# Minibinder design against a Persicobacter ACT domain protein

The target is an ACT domain-containing protein from Persicobacter, possibly just one domain of it.

Target sequence: MEKQFWITLFTDEGDNTLKSITDTFLSQEINIQQMSAKESLIPSLMQYDILVNLNPSAIKALQKGLSKLNTVHKALSYEPKEKSSSNTREKIKVALKAVVRKKQMIPMLSAS

Starting 67-residue minibinder: QKYRKGGLVEFERLPDGKIEVEIEFYKQPESSDRPEDRIIFAVVIEIVDTLEEAVEFVNRKKRKYLN

Predicted starting complex, target first:
Amino acid sequence: MEKQFWITLFTDEGDNTLKSITDTFLSQEINIQQMSAKESLIPSLMQYDILVNLNPSAIKALQKGLSKLNTVHKALSYEPKEKSSSNTREKIKVALKAVVRKKQMIPMLSAS
Amino acid sequence: QKYRKGGLVEFERLPDGKIEVEIEFYKQPESSDRPEDRIIFAVVIEIVDTLEEAVEFVNRKKRKYLN
């Protein structure tokens, strides 16, 4: 029993990123129904929005697998009815801010 | 005026199982973050048979238009 989910990814820009993402879906035999890839609000970060059909029990494993890709900084998943909700918009904003802060951090000598 | 180039990439799986790929290539003034200041300079659309072909098409067009 498959359902539709949206997945949002924040990634580095690069030729291999799109291939790595799509290879992950292919290796798990998950069909991509729609995808968009664009610059996020921060020009050095890409935003992927991907519509997939899969068994609900598999969404968290897919999300975790995508998050482990070298160029993927964050993965979020949500149902289509939640795409425009204020809760989903806030989750996306929080995720983007976290990625931006992480990329802008300079290693501290006292923390090494 | 300095510009940065970018692309909006969309895939859509069609009823027959093929994939429609569309890319809008744009330039945007480096002084602005407003989407309405983007200038679209190319749009490419292709229907391919597989996801692998779609990825190859995107990468080929990015090399052509974003150099």
């Amino acid at each position: 029993m498959e359902k539709q989910f949206w997945i949002t990814l924040f990634t580095d820009e690069g030729d291999n990123t799109l291939k790595s993402i799509t290879d992950t879906f292919l290796s798990q035999e998950i069909n991509i129904q729609q995808m968009s890839a664009k610059e996020s609000l921060i020009p050095s970060l890409m935003q992927y929005d991907i519509l997939v059909n899969l068994n609900p029990s598999a969404i968290k494993a897919l999300q975790k697998g995508l998050s482990k890709l070298n160029t993927v900084h964050k993965a979020l998943s949500y149902e289509p009815k939640e795409k425009s909700s204020s809760n989903t918009r806030e989750k996306i904003k929080v995720a983007l801010k976290a990625v931006v802060r992480k990329k802008q951090m300079i290693p501290m000598l006292s923390a090494s | 005026q300095k510009y940065r180039k970018g692309g909006l990439v969309e895939f859509e799986r069609l009823p027959d199982g093929k994939i429609e790929v569309e890319i809008e290539f744009y330039k945007q003034p480096e002084s602005s973050d407003r989407p309405e200041d983007r200038i679209i300079f190319a749009v490419v659309i292709e229907i391919v048979d597989t996801l692998e072909e779609a990825v190859e098409f995107v990468n080929r067009k990015k090399r052509k238009y974003l150099n």

The site spans a helical face of the target (D15 to L26), a strand (Q33 to E39) and nearby loops. All structures and effects here are model predictions, untested by experiment. Each mutant is made from, and compared with, the best design so far, called the template. Residues are the binder's unless marked as the target's.

## The first strand and a nearby loop

L8I changes the first strand of the starting design, which has no reliably modeled placement and so no assignable contacts. Against the target, the mutant is predicted to perform better, and it becomes the template. I8 rests against target K38. Its β-branched side chain may favor the extended backbone of a strand.

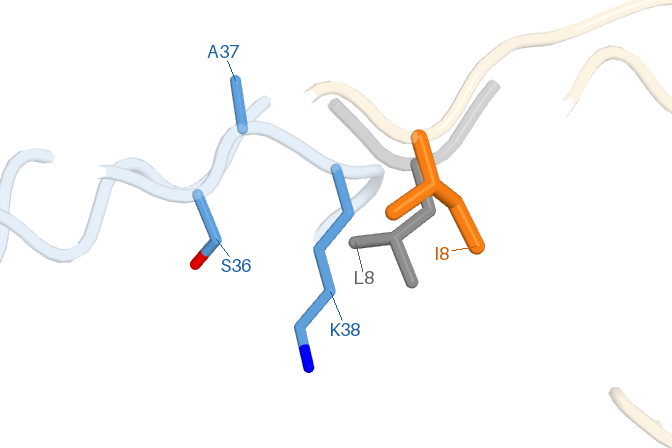
L8I near target S36, A37 and K38, with the old side chain gray, the new one orange and target residues blue. The close-ups each come from a single predicted structure, whose polar contacts are dashed; some don't hold up in repeat predictions, and the text doesn't count them.

V9W/L51F enlarges both V9, whose backbone hydrogen-bonds to that of target A37, and helix residue L51, which lies against target T22, L26 and I32. Predicted affinity falls sharply. The binder can no longer be placed reliably; either aromatic might crowd the interface.

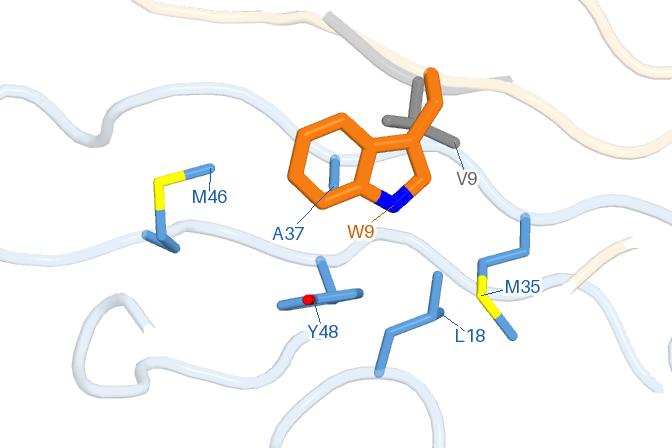
V9W among target L18, M35, A37, M46 and Y48.

R38L replaces a loop arginine that forms a salt bridge with target E39. Relative to the template, it makes the modeled interaction weaker. No dependable docking remains, plausibly because leucine cannot pair with the carboxylate.

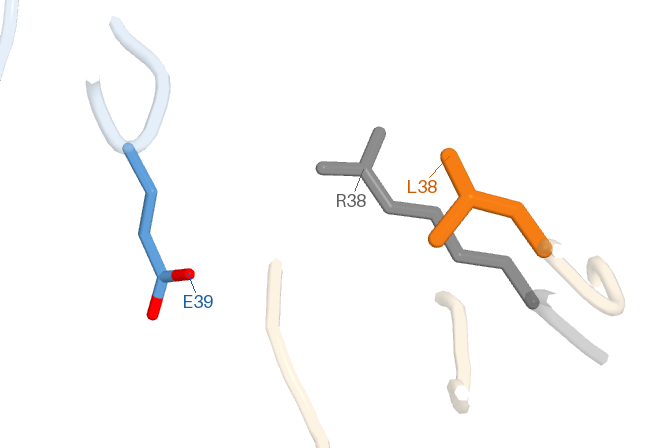
R38L beside target E39.

V9I adds one carbon to the residue backbone-bonded to target A37. It likely makes a tighter binder and is carried forward. I9 keeps the hydrogen bond and adds side-chain contact with A37, suggesting that valine leaves space unfilled.

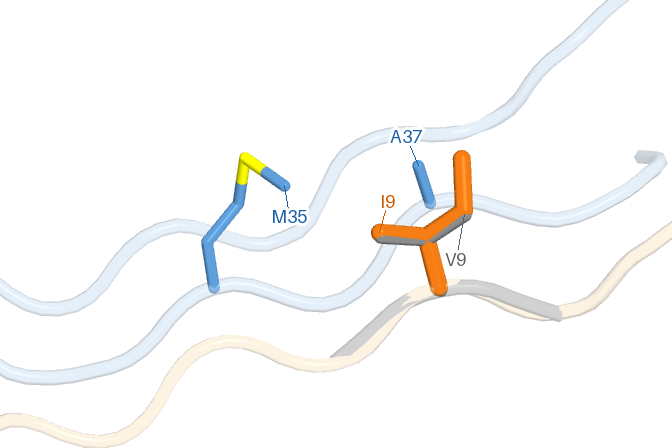
V9I beside target M35 and A37.

I9G removes the side chain that now meets target A37. In the model, it appears to impair binding severely. The binder has no settled position, probably because glycine both gives up packing and loosens the strand.

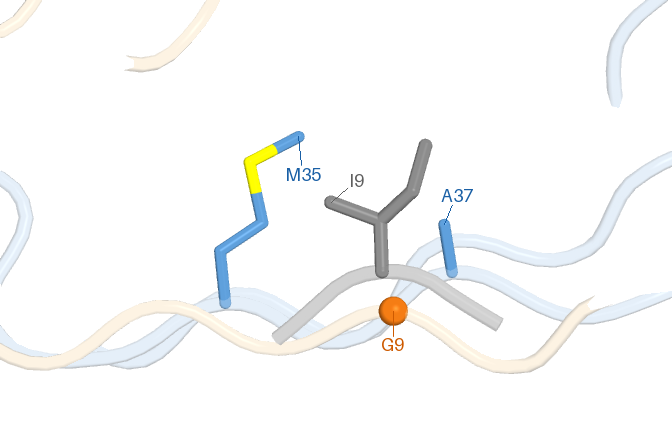
I9G beside target M35 and A37.

R4E reverses the charge of a first-strand residue salt-bridged to target E39. Its predicted effect on binding is strongly negative. E4 finds no lasting partner, and Y26 loses its hydrogen bond to target E39. Repulsion between the acids is a likely cause.

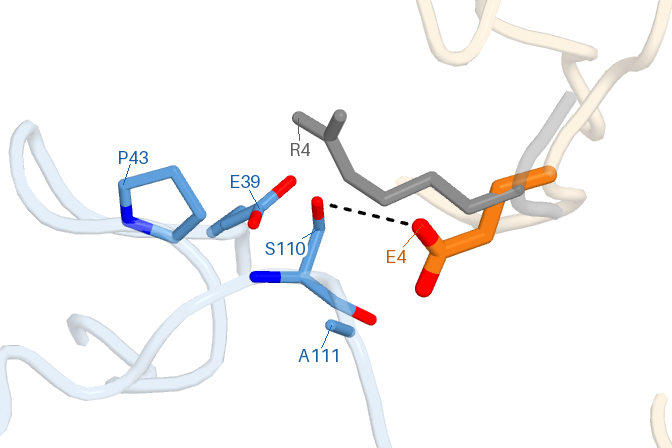
R4E with target E39, P43, S110 and A111.

## Along the target's strand

R13H alters a residue that contacts target N31 and Q33, hydrogen-bonds to the backbone of target I32 and pairs backbones with Q33. The mutant is predicted to perform far worse than the template. H13 keeps only the Q33 interactions, and L51 loses target I32. Histidine seems too short to secure this end of the strand.

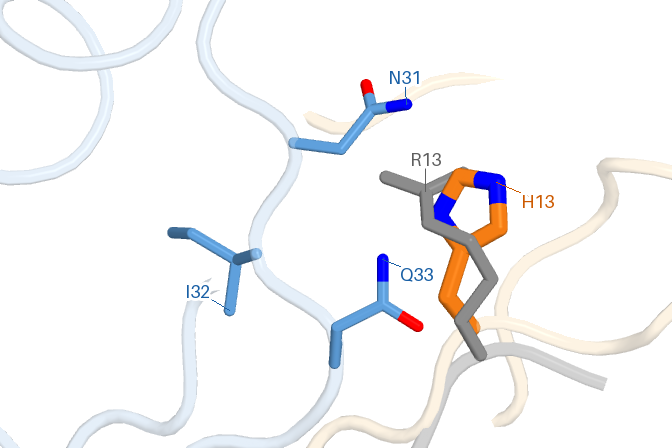
R13H beside target N31, I32 and Q33.

F11Y adds a hydroxyl to a ring lying against target L18 and M35, at a position also backbone-bonded to M35. The mutation weakens predicted affinity. Y11 holds M35 but trades L18 for target I32 and Q34, while R13 loses target N31. The hydroxyl may suit this nonpolar spot poorly and displace the ring.

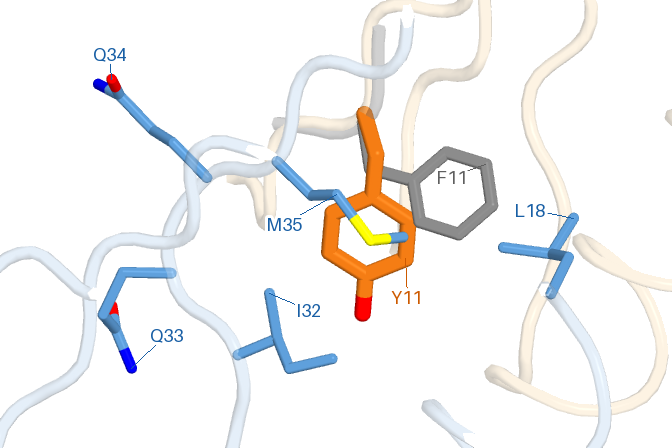
F11Y among target L18 and I32 through M35.

F11N/V58F changes that same ring and helix residue V58, both in contact with target L18. Together they make the modeled interaction much weaker. No reliable complex emerges. A polar asparagine among hydrophobic groups, a bulky F58, or both could be responsible.

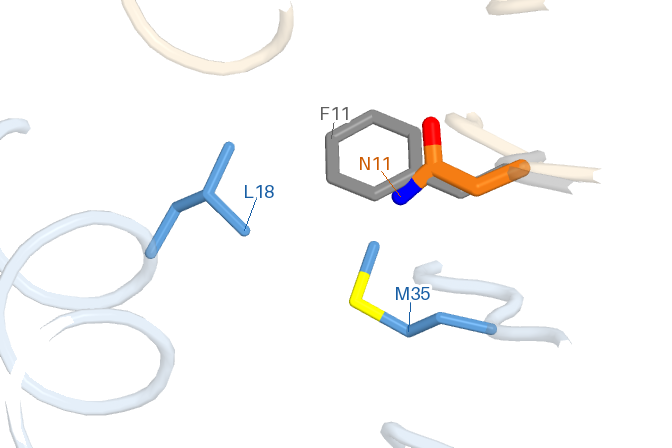
F11N, overlaid on the template's pose, near target L18 and M35.

F11M/E53Q again replaces the ring facing target L18 and M35, along with a helix glutamate that has no stable target contact. The mutant likely binds neither tighter nor looser, so the template stays. M11 preserves phenylalanine's contacts and Q53 stays unengaged, though L51 loses target I32. A flexible hydrophobe apparently can substitute for the ring.

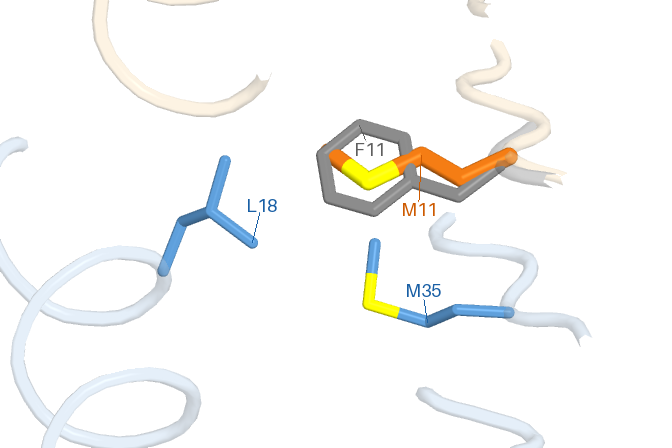
F11M beside target L18 and M35.

I9V/E52Q shortens the side chain meeting target A37 and neutralizes a helix residue resting on target L26. In the model, the pair appears to impair binding. V9 retains only its backbone bond, and Q52 just grazes L26. This fits the earlier gain from V9I, although E52Q may contribute.

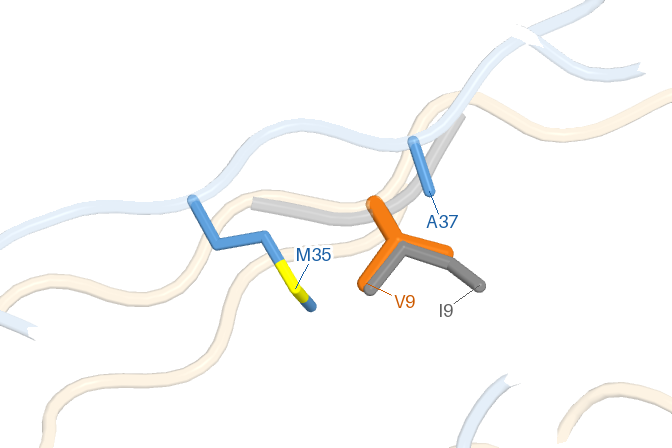
I9V beside target M35 and A37.

## Charges and edges of the interface

R4A/K62E removes the arginine paired with target E39 and reverses a helix charge that skims target G14. The predicted effect on binding is negative. Neither new residue engages the target, I8 loses target K38, and Y26 loses target E39. The loss of Y26's bond echoes R4E, suggesting R4 helps organize this region, but K62E could share the blame.

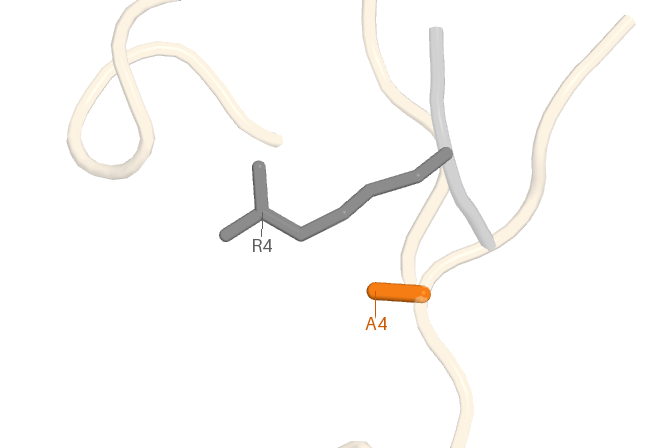
R4A, with the template overlaid on the mutant's pose and no target residue close enough to draw.

D33G trims a loop residue that leans on target P43. The mutant is predicted to perform on par with the template and is not kept. G33 gives up the contact, which therefore seems to contribute little.

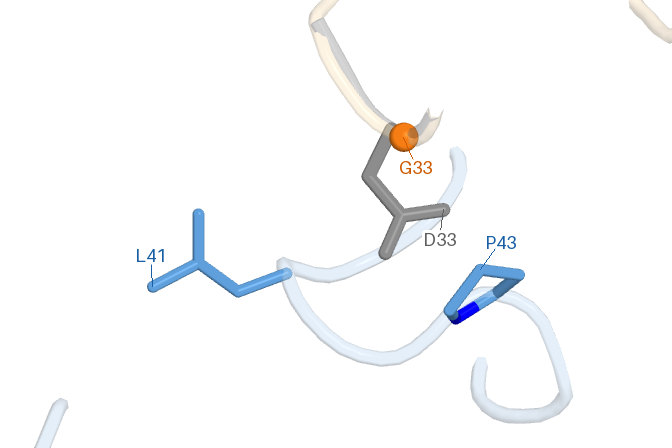
D33G near target L41 and P43.

I9Y/E10K changes neighbors that touch target A37 and S36, respectively. It leaves predicted affinity about where it is, and the template stands. Both contacts persist, as does the backbone bond to A37. Position 9 evidently can accommodate a ring, so bulk there may not explain the V9W/L51F result.

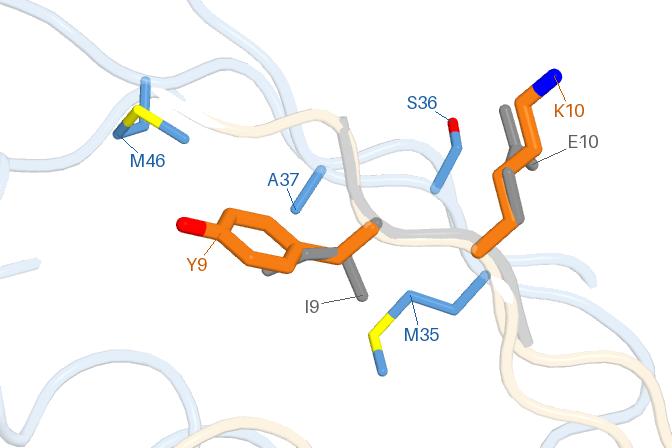
I9Y/E10K with target M35, S36, A37 and M46.

R4Y/F11L/E52V/V58Y alters the salt bridge to target E39, the packing against target L18 and M35, and the contact with target L26. The modeled interaction becomes much weaker. The binder lacks a credible placement, and no single mutation can be blamed, although the other mutants lacking R4 or V58 also decline.

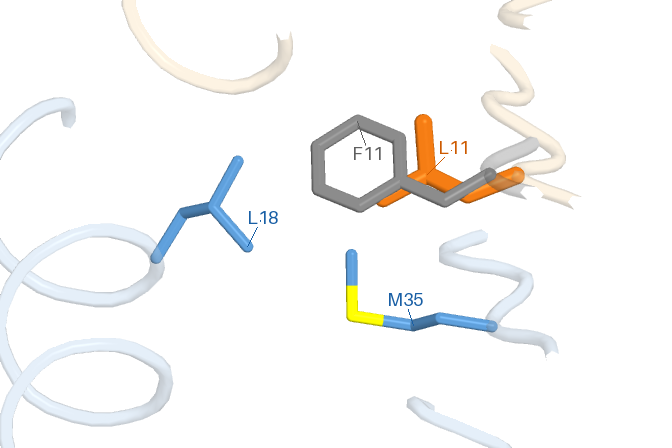
F11L beside target L18 and M35.

E10V/Q28R replaces a glutamate resting on target S36 and a second-strand glutamine that only brushes target E39. It likely gives a tighter binder and becomes the template. V10 lightly touches target M35 and S36, R28 forms a salt bridge with E39, and R4 switches from E39 to target E13. Engaging both acids may explain the gain, though the mutations are not tested separately.

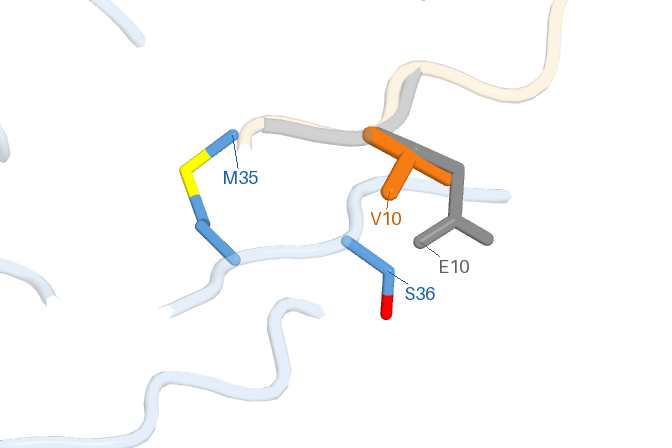
E10V beside target M35 and S36.

## The helix and the strand beside it

E12L replaces a first-strand glutamate in marginal contact with target Q33 and Q34. In the model, it appears to leave binding unaffected, and the template is retained. L12 settles against Q34, but this added packing brings no evident benefit.

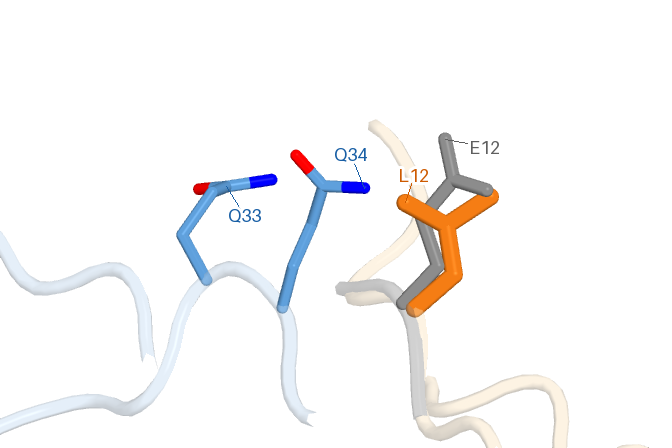
E12L beside target Q33 and Q34.

L51H puts a polar ring in place of the leucine contacting target T22, L26 and I32. The predicted effect is strongly negative. H51 keeps only I32, E52 loses target L26, and R4 regains target E39. Histidine probably fits this largely nonpolar patch poorly, shifting the helix.

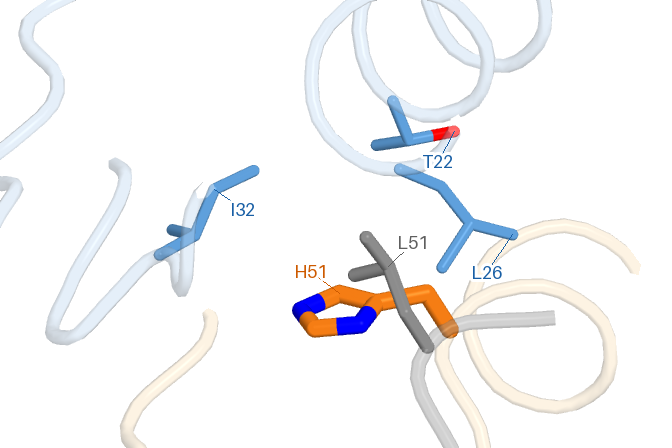
L51H among target T22, L26 and I32.

G7S/V10H/E12L/N59H changes residues that only skim the target: G7 at its A37 and K38, V10 at its M35 and S36, E12 at its Q33 and Q34, and helix residue N59 at its D15. The mutant is predicted to outperform the template and replaces it. S7 and H10 remain marginal, L12 meets target Q34, and R38 gains a salt bridge with target E39. H59 lies against target D15 and hydrogen-bonds to its backbone. Since E12L alone is neutral, N59H is a plausible contributor, but it is not isolated.

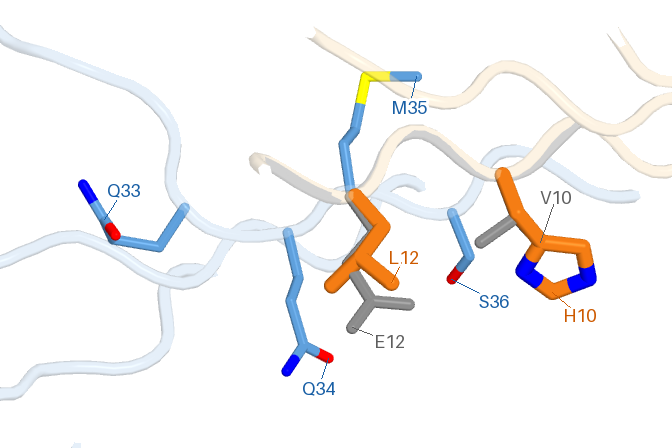
E12L and V10H along target Q33, Q34, M35 and S36.

## The whole interface

This last mutant is the best overall, with a confidently modeled interface and far better predicted binding than the start. It carries G7S/L8I/V9I/E10H/E12L/Q28R/N59H.

Final sequence: QKYRKGSIIHFLRLPDGKIEVEIEFYKRPESSDRPEDRIIFAVVIEIVDTLEEAVEFVHRKKRKYLN

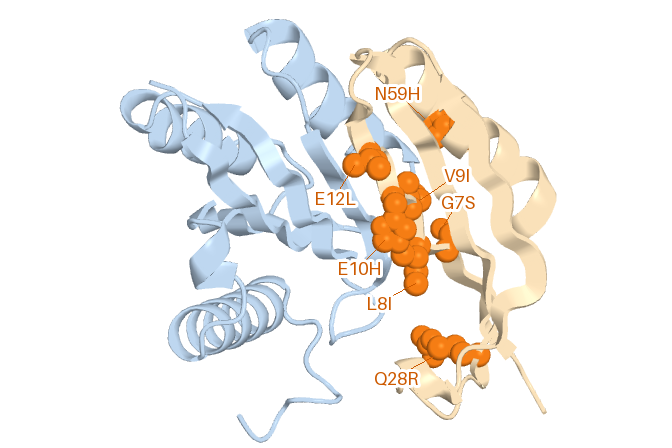
The final complex, with the target pale blue, the binder pale orange and side chains that differ from the start as orange spheres.

The predictions favor a binder strand that pairs through positions 9, 11 and 13 with the backbone of target A37, M35 and Q33. They prefer isoleucine at 8, a hydrophobe larger than valine at 9, phenylalanine or perhaps methionine at 11, and arginine's reach at 13. Glycine at 9, tyrosine at 11 and histidine at 13 are best avoided, while positions 10, 12 and 33 look permissive.

On the helix, the models favor aliphatic L51, V55 and V58 against target L18, K19, T22, L26 and I32, with E52 also touching L26. Every mutant with a ring at 51 or 58 fares badly, though only L51H is tested alone.

Around this core, the predictions favor positive charge facing the target's acids: R28 and R38 at its E39, assisted by Y26; R4 at its E13; and K62 at its D15, alongside H59. Avoid removing the arginine at 4 or 38, and especially placing an acid at 4.